# Reading a binding site on anthranilate synthase

A phenylalanine offers its aromatic ring from a helix of our target, anthranilate synthase from Gallaecimonas. Polar and charged side chains follow it along the helix, and a nearby loop carries two leucines. Facing them is a 94-residue minibinder. Every structure and outcome here comes from computation, and none has been measured.

Target sequence: MIVLLDNLDSFTYNLVDDCRRLGEEVVVYRNTVSADTVLGKLAANPGAVLLLSPGPGNPGQAGNLLAVLKQALGRYPVLGICLGHQALVEVCGGSLKRSPLPRHGKAFRLAIAQHALFAGMGDAPMVGRYHSLVADQVPACLQVLAESEQQVMAVSHQSAPAIGLQFHPESLLTRDGHRLLTNALALLRGAR

Starting binder: GKKRYKVEFDDEEPELRLIVVRIKEGEPVKVSSIDISREEFDEILEKKEDKIDKVKESKDRLMAALIYKDEDGDEIILNIRAKDPNTKITVKEV

Folding the sequences together gives this model.
């Protein structure tokens, strides 16, 4: 099961479709619902992953996103995409900055660490980027797994099941997006 | 109200994916996905074209959303894309 927190982006439903095509049941909550509602759903469904969607603005402007994440982190598996990744960086004590070169709808190669997240994706995976904010300071509790243009593109929490992706695995520009989502969900569930 | 829209693709016979989202009282209650032909999409759009009240295009021109309210007042999102990332989409008011 995926519990998706929708940060009000009309194109986020491609992420729902991708998760369903991977065989996941997906429940969608808008970021205006209470944290208790979202956490209650996670608690009732062992093995469910909290998926934090893309969205406009910054994490502080995204309804209950930060409240949900603060309560879920360390208790439930978390995958953050774009805005959701940025929220993960902030909640972990990091900071964000405006990118000096905003990228909206362009494909880039990743410089990747040797990590199971990228299993089967080759040396320089192609990804779609749709963001104007990037991580500025990444706290020590987050391992940097990928960069593009010297900007952080993927992180993994050192001690909790949490992954953040600055790029969009649901984009057609992300060639191996289904494989990446499969790898991320397996890692978040302890690679059983 | 009476605005009509046409979706154009820079491919003659694109393979399309249509995602239909039903939003009831501000909450997404159903998300469906189908693979369709250009002709099948044009038929769907023709039946709804005078009801479309919002249009959004992605910045990469790979996706478009056409939004209307049905007879029950539910919001419907028609999210259309080609499967090929080289196929661009343009939404035109006609």
């Amino acid at each position: 099961m995926i519990v998706l927190l929708d940060n009000l982006d009309s194109f986020t439903y491609n992420l729902v479709d991708d998760c369903r095509r991977l065989g996941e049941e997906v429940v969608v909550y808008r970021n205006t619902v209470s944290a208790d509602t979202v956490l209650g759903k996670l608690a009732a469904n062992p093995g469910a992953v909290l998926l934090l969607s893309p969205g406009p603005g910054n994490p502080g402007q995204a309804g209950n996103l930060l409240a949900v994440l603060k309560q879920a982190l360390g208790r439930y598996p978390v995958l953050g995409i774009c805005l959701g990744h940025q929220a993960l960086v902030e909640v972990c004590g990091g900071s964000l900055k405006r990118s000096p070169l905003p990228r909206h709808g362009k494909a880039f190669r990743l410089a990747i660490a040797q990590h199971a997240l990228f299993a089967g994706m080759g040396d320089a995976p192609m990804v779609g980027r749709y963001h104007s904010l990037v991580a500025d300071q990444v706290p020590a509790c987050l391992q940097v797994l990928a960069e593009s243009e010297q900007q952080v593109m993927a992180v993994s929490h050192q001690s909790a099941p949490a992954i953040g992706l600055q790029f969009h695995p649901e984009s057609l520009l992300t060639r191996d997006g289904h494989r990446l989502l499969t790898n991320a969900l397996a890692l978040l569930r302890g690679a059983r | 109200g009476k605005k009509r829209y046409k979706v154009e693709f820079d491919d003659e016979e694109p393979e399309l994916r249509l995602i239909v989202v039903r939003i009831k009282e501000g909450e997404p209650v159903k998300v469906s996905s189908i693979d369709i032909s250009r002709e099948e999409f044009d038929e769907i759009l023709e039946k709804k074209e005078d009801k479309i009240d919002k249009v959004k295009e992605s910045k990469d021109r790979l996706m478009a959303a056409l939004i209307y309210k049905d007879e029950d007042g539910d919001e419907i999102i028609l999210n259309i894309r080609a499967k090929d990332p080289n196929t661009k989409i343009t939404v035109k008011e006609v």

Each mutant is made from the best design so far, the incumbent, and compared with it.

## The binder's sheet against the target's helix

Q: Binder Asp35 forms a salt bridge with target Arg21, while binder Arg81 hydrogen-bonds to target Asn14 and rests on Leu172. What happens with Asp35 to Tyr and Arg81 to Ser?

A: The pair is predicted to impair binding severely and is dropped. The model cannot place this mutant reliably. Losing the charge pair or arginine's reach could each be responsible.

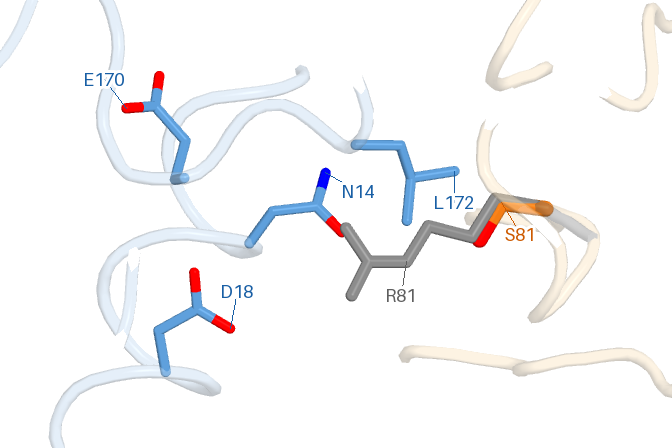
Arg81 to Ser, overlaid on the earlier pose, with the old side chain gray, the new one orange and target Asn14, Asp18, Glu170 and Leu172 blue. In every panel, a dashed line is a polar contact in that particular model; the text counts only contacts that most of the models share.

Q: Binder Ala64 grazes target Phe11, and binder Asn79 just reaches target Ser10, Phe11 and Asn14. How do Ala64 to Met and Asn79 to Arg fare?

A: This mutant is far less likely to bind, by the model, so the incumbent stays. No dependable pose emerges. Both side chains grow, and there may be too little room for one or both.

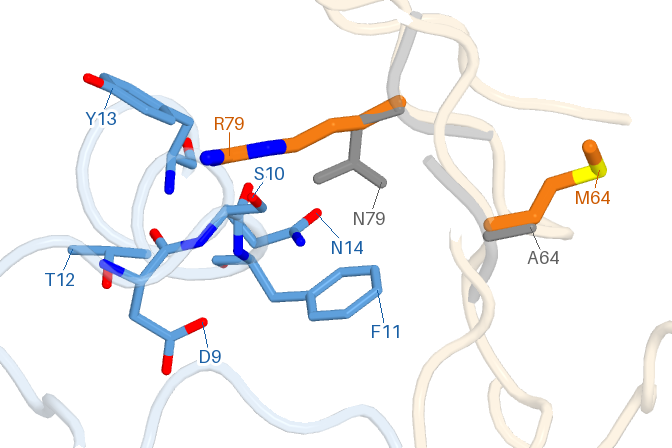
Asn79 to Arg and Ala64 to Met, overlaid on the earlier pose beside target Ser10, Phe11, Tyr13 and Asn14.

Q: Binder Lys56, on the fourth strand, hydrogen-bonds to target Ser10. What does reversing its charge, Lys56 to Glu, do?

A: The modelled interaction gets stronger, and Glu56 is carried forward. It too bonds to Ser10, whose hydroxyl can donate or accept. The contacts alone do not explain the gain.

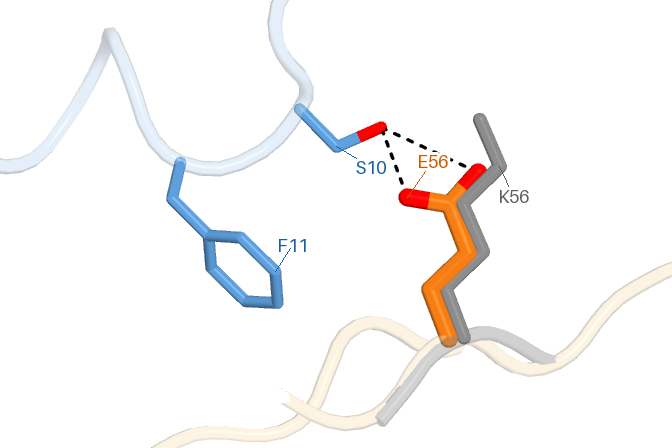
Lys56 to Glu beside target Ser10 and Phe11.

Q: With binder Glu56 now bonded to target Ser10, what follows from the shorter acid, Glu56 to Asp?

A: Predicted binding hardly moves, and Glu56 stays. Aspartate keeps the hydrogen bond and lies against target Ser10 and Phe11, suggesting that either length will serve.

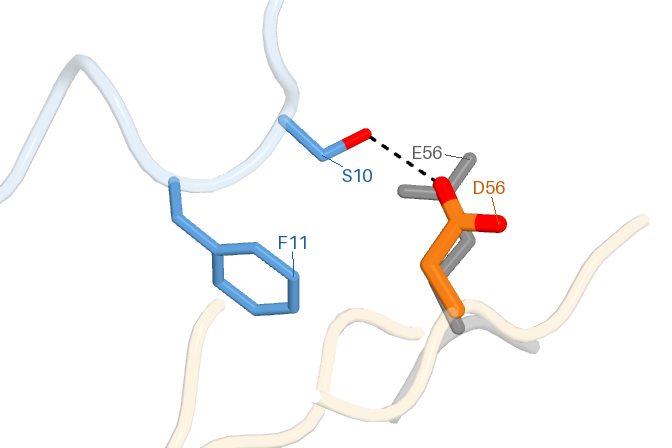
Glu56 to Asp beside target Ser10 and Phe11.

Q: Binder Ser33, on the third strand, hydrogen-bonds to target Asp17 and Arg21. What about Ser33 to Asn?

A: The modelled interaction gets much weaker, so serine remains. Asparagine touches Asp17 but makes neither hydrogen bond. Binder Asp35 also loses its salt bridge to target Arg21, while binder Arg81 pairs with target Asp17 and nears the like-charged Arg21. A small hydroxyl apparently fits this charged network where a larger amide disrupts it.

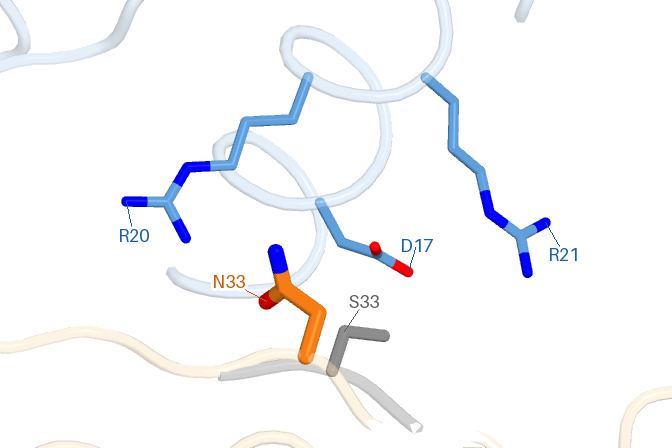
Ser33 to Asn among target Asp17, Arg20 and Arg21.

Q: On the binder's sixth strand, Ile77 brushes target Tyr13, and Arg81 meets target Asn14 and Leu172. What comes of Ile77 to Asn with Arg81 to Gln?

A: Together they are predicted to impair binding greatly, and neither is kept. The pose is too uncertain to read. Arg81 has now been replaced in two poor mutants, which hints that it matters, though each carries a second edit.

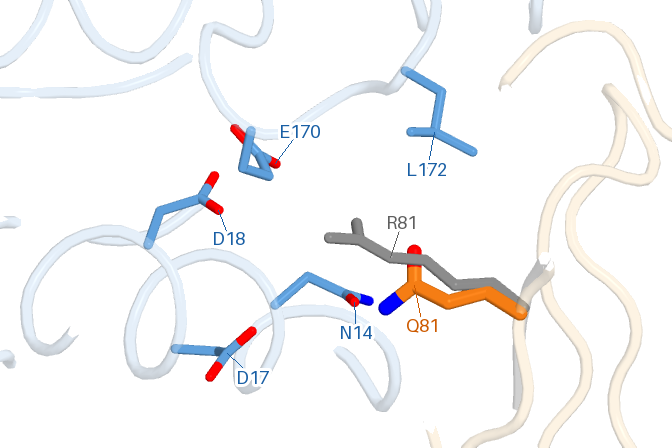
Arg81 to Gln, overlaid on the earlier pose near target Asn14, Asp17, Asp18, Glu170 and Leu172.

## Around the target's leucine loop

Q: Binder Leu62 sits in a loop against target Leu172 and Leu173, and binder Arg81 bonds to target Asn14. Suppose both become aromatic, Leu62 to Phe and Arg81 to Phe?

A: By the model, binding becomes far less likely, and the incumbent stands. Phe62 touches Leu173 but not Leu172. Phe81 lies against Asn14 and Leu172 without the hydrogen bond. Losing arginine's polar tip is a plausible cause, although this mutant cannot separate the edits.

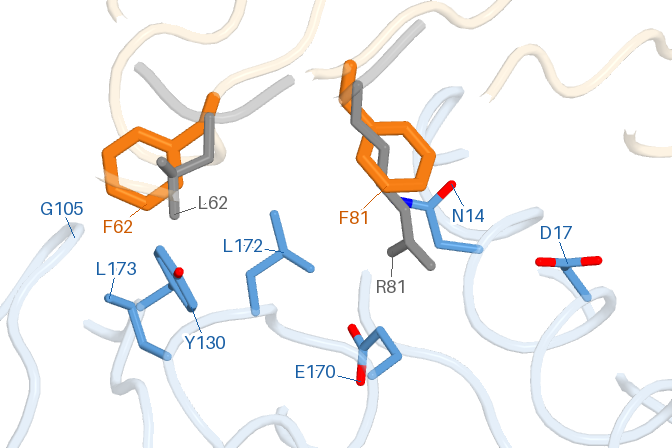
Arg81 to Phe and Leu62 to Phe near target Asn14, Tyr130, Leu172 and Leu173.

Q: Binder Met63 leans on target Phe11, and binder Pro85 on target Leu172. Where do Met63 to Leu and Pro85 to Lys lead?

A: The modelled interaction is about as strong as before, and neither edit is adopted. Both new side chains keep the old partners, though Lys85 comes near the positive target Arg175. The edits may each be tolerated, or their effects may cancel.

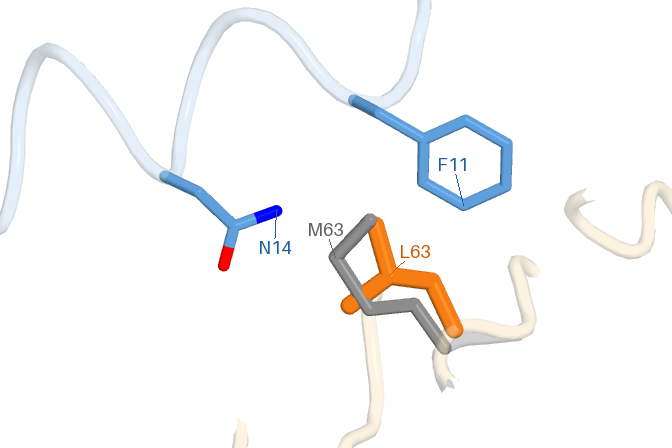
Met63 to Leu beside target Phe11 and Asn14.

Q: Binder Leu62 contacts target Leu172 and Leu173, while binder Lys83, in another loop, only skims Leu172. What is the effect of Leu62 to Phe with Lys83 to Glu?

A: The combination is predicted to improve binding and becomes the incumbent. Phe62 covers both leucines, and Glu83 forms a salt bridge with target Arg21. Among other shifts, binder Asn79 gains a hydrogen bond to target Asn14, and binder Ser33 loses its bond to Arg21. The new charge pair is an appealing explanation, but neither edit is tested alone. Since Phe62 is acceptable here, its earlier partner, Phe81, looks more suspect.

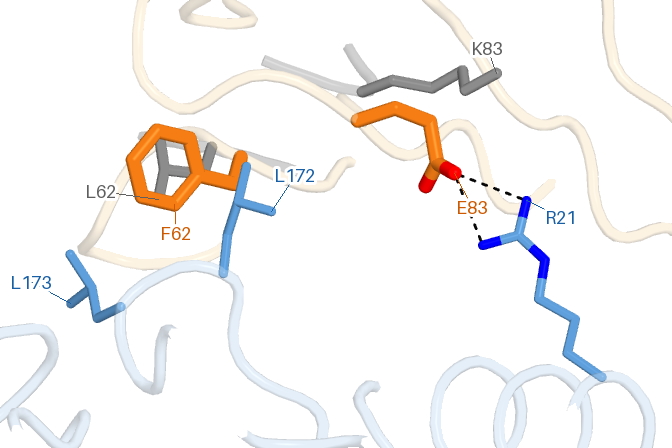
Leu62 to Phe and Lys83 to Glu with target Arg21, Leu172 and Leu173.

## Across the binder's strands

Q: In this incumbent, binder Glu56 makes only glancing contact with target Ser10. How does Glu56 to Trp turn out?

A: The mutant is about as likely to bind, by the model, so Glu56 remains. The indole rests on target Ser10 and Phe11, while contacts elsewhere with target Arg30 and His104 slip away. Since Asp and Trp each match Glu, the earlier gain may have come from removing lysine.

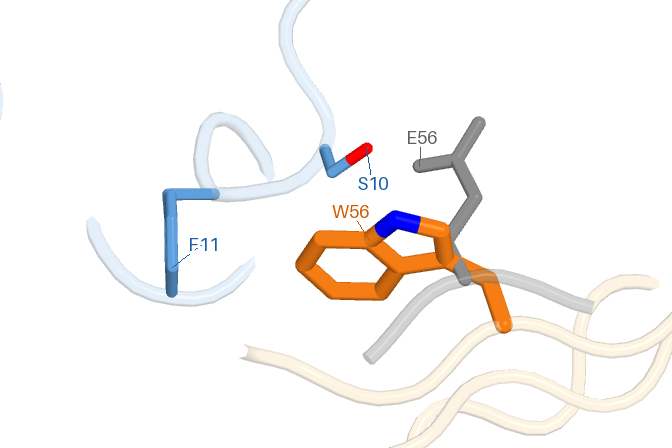
Glu56 to Trp beside target Ser10 and Phe11.

Q: Binder Arg17 forms a salt bridge with target Asp17 and lies along target Arg21, and binder Ile77 brushes target Tyr13. What do Arg17 to Lys and Ile77 to Val bring?

A: They bring a much weaker modelled interaction and are discarded. Lys17 keeps the salt bridge and stays near Arg21's positive charge, but no longer lies against that side chain. Val77 has no lasting contact. Hydrogen bonds from binder Asn79 to target Asn14 and from binder Arg81 to the target's Glu170 backbone disappear, though Arg81 gains one to Asn14. Arginine's flat guanidinium may stack in a way lysine cannot, but the smaller valine could also contribute.

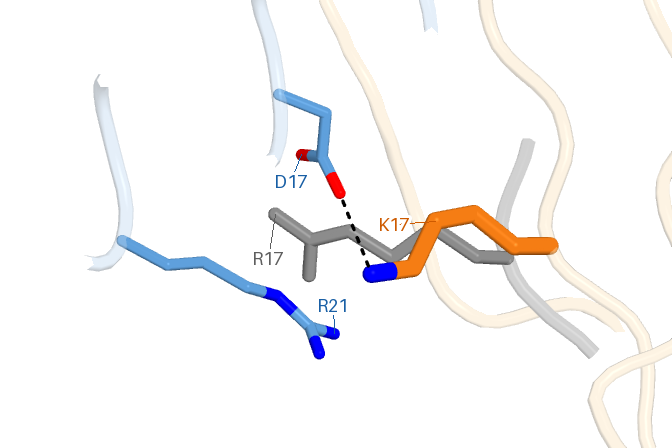
Arg17 to Lys beside target Asp17 and Arg21.

Q: Binder Arg22, on the second strand, has no regular partner on the target. Does Arg22 to Lys matter?

A: It is predicted to impair binding, and Arg22 stays. Lysine finds no partner either, but neighbouring binder Ile23 loses touch with target Arg30. The effect seems indirect, perhaps through how the strand sits.

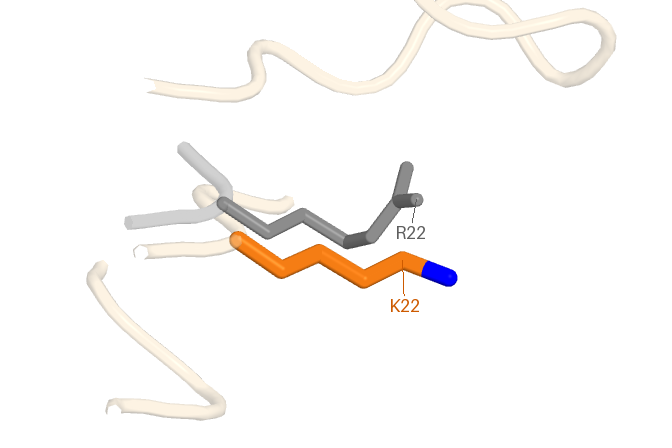
Arg22 to Lys, with no target residue near enough to draw.

Q: Binder Pro28 nestles against target Val28 and Arg30, and binder Ser58 against target Phe11. What should we expect from Pro28 to Val and Ser58 to Tyr?

A: Binding is less likely, by the model, and the incumbent holds. Both replacements keep the old partners, and the new valine adds target Tyr13. However, binder Asn79 loses its hydrogen bond to target Asn14, and binder Arg81 its salt bridge to target Asp17. Added bulk may be bought at the cost of polar contacts elsewhere.

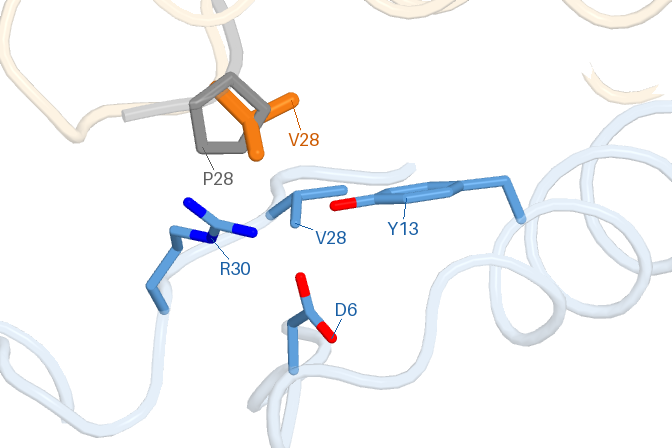
Binder Pro28 to Val near target Asp6, Tyr13, Val28 and Arg30.

## The binder's loops and their surroundings

Q: Binder Lys59, in a loop, touches target His104, and binder Met63, on the fifth strand, now touches target Phe11 and Asn14. How about Lys59 to Glu with Met63 to Ser?

A: This mutant is more likely to bind, by the model, and both edits are carried forward. Ser63 stays against Phe11 and hydrogen-bonds to Asn14, while Glu59 rests on target Tyr130. Binder Asp60 gains a hydrogen bond to target Ser171 and contact with Leu173. A hydroxyl suits Asn14's amide, and the loop may settle better, but the credit cannot be divided.

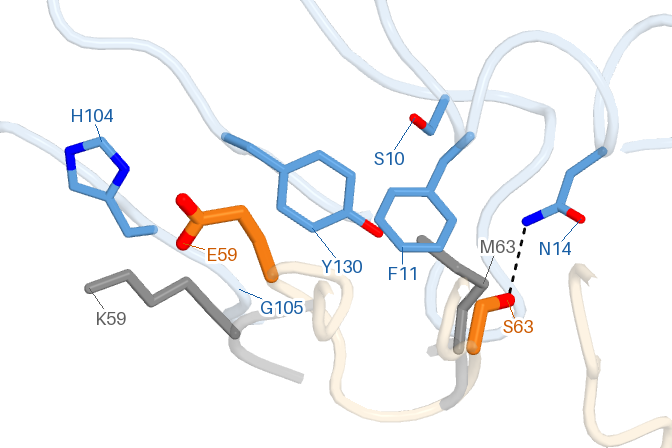
Met63 to Ser and Lys59 to Glu near target Phe11, Asn14, His104 and Tyr130.

Q: Lys51, on the binder's helix, makes no sustained target contact, and binder Asp84 grazes target Leu172. What results from Lys51 to Leu and Asp84 to Asn?

A: The modelled interaction weakens sharply, and both are set aside. Neither new residue holds onto the target. New polar contacts appear elsewhere, but binder Ile19 leaves target Tyr13 and Asn14, and binder Gly26 loses its backbone bond to target Arg30. This suggests that the binder sits differently, for reasons the contacts do not reveal.

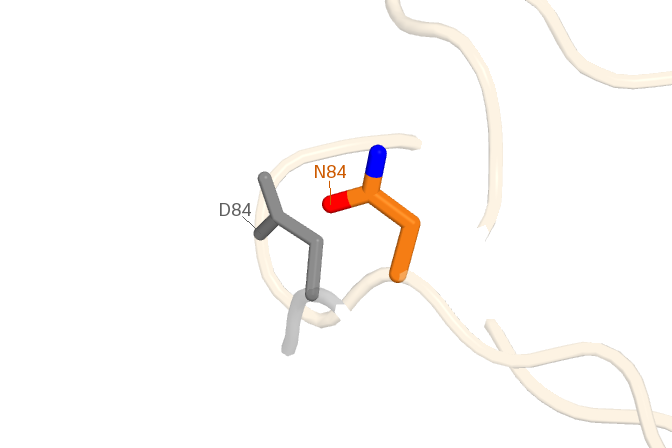
Asp84 to Asn, with the old binder overlaid on the new pose and no target residue near enough to draw.

Q: Asp42, also on the binder's helix, has no consistent target partner, and binder Asp84 still grazes target Leu172. What of Asp42 to Ile with Asp84 to Asn?

A: Predicted binding is essentially unchanged, and the incumbent stays. Asn84 still skims Leu172, and Ile42 finds no partner. Contacts gained at target Arg30 may offset those lost at Tyr130, Ser171 and Leu173. Because Asn84 is tolerated here, suspicion in the previous mutant falls on Leu51 or on the combination.

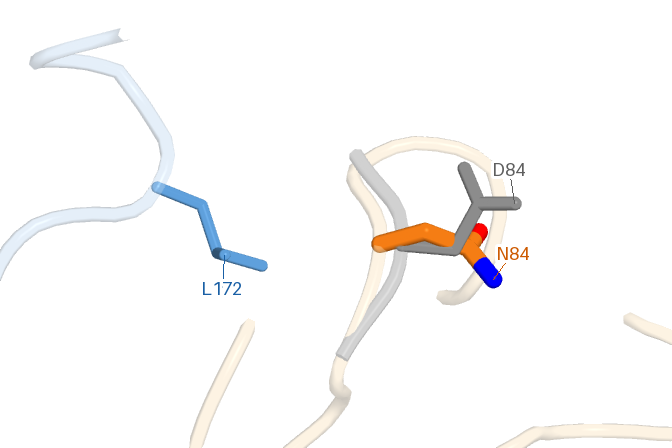
Asp84 to Asn beside target Leu172.

## The interface as a whole

The best design carries Lys56 to Glu, Lys59 to Glu, Leu62 to Phe, Met63 to Ser and Lys83 to Glu. By the model, it is far more likely to bind than the start, and its interface is predicted with confidence.

Final binder: GKKRYKVEFDDEEPELRLIVVRIKEGEPVKVSSIDISREEFDEILEKKEDKIDKVEESEDRFSAALIYKDEDGDEIILNIRAEDPNTKITVKEV

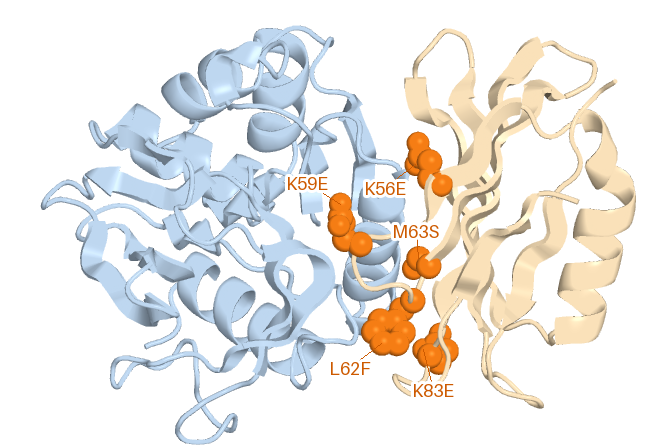
The final complex, with the target pale blue, the binder pale orange and side chains that differ from the start as orange spheres.

On the target's nonpolar patches, the predictions favor close packing. Binder Ile19, Val21 and Val31 meet target Tyr13, and the hydrophobic binder Phe62 covers target Leu172 and Leu173. Compact binder residues, Ser58, Ser63, Ala65 and Asn79, surround target Phe11, with Ser63 and Asn79 also hydrogen-bonding to target Asn14.

Along the charged stretch of the target's helix, they favor a small hydroxyl at binder position 33 and, on the evidence of paired edits, arginines at 17 and 81 and an acid at 83. Ser33 and both arginines engage target Asp17. Binder Arg81 also reaches target Asp18 and the backbones of Asn14 and Glu170, while binder Glu83 pairs with target Arg21. Binder position 56 is more permissive, accepting Glu, Asp or Trp.

The predictions argue against lysine at binder positions 56 and 22 and asparagine at 33. Less directly, they warn against replacing Arg17, Arg81 or Lys51, or enlarging Ala64 and Asn79 together. They favor keeping the polar network around target Asn14 and Asp17 intact, which even conservative-looking edits can disturb.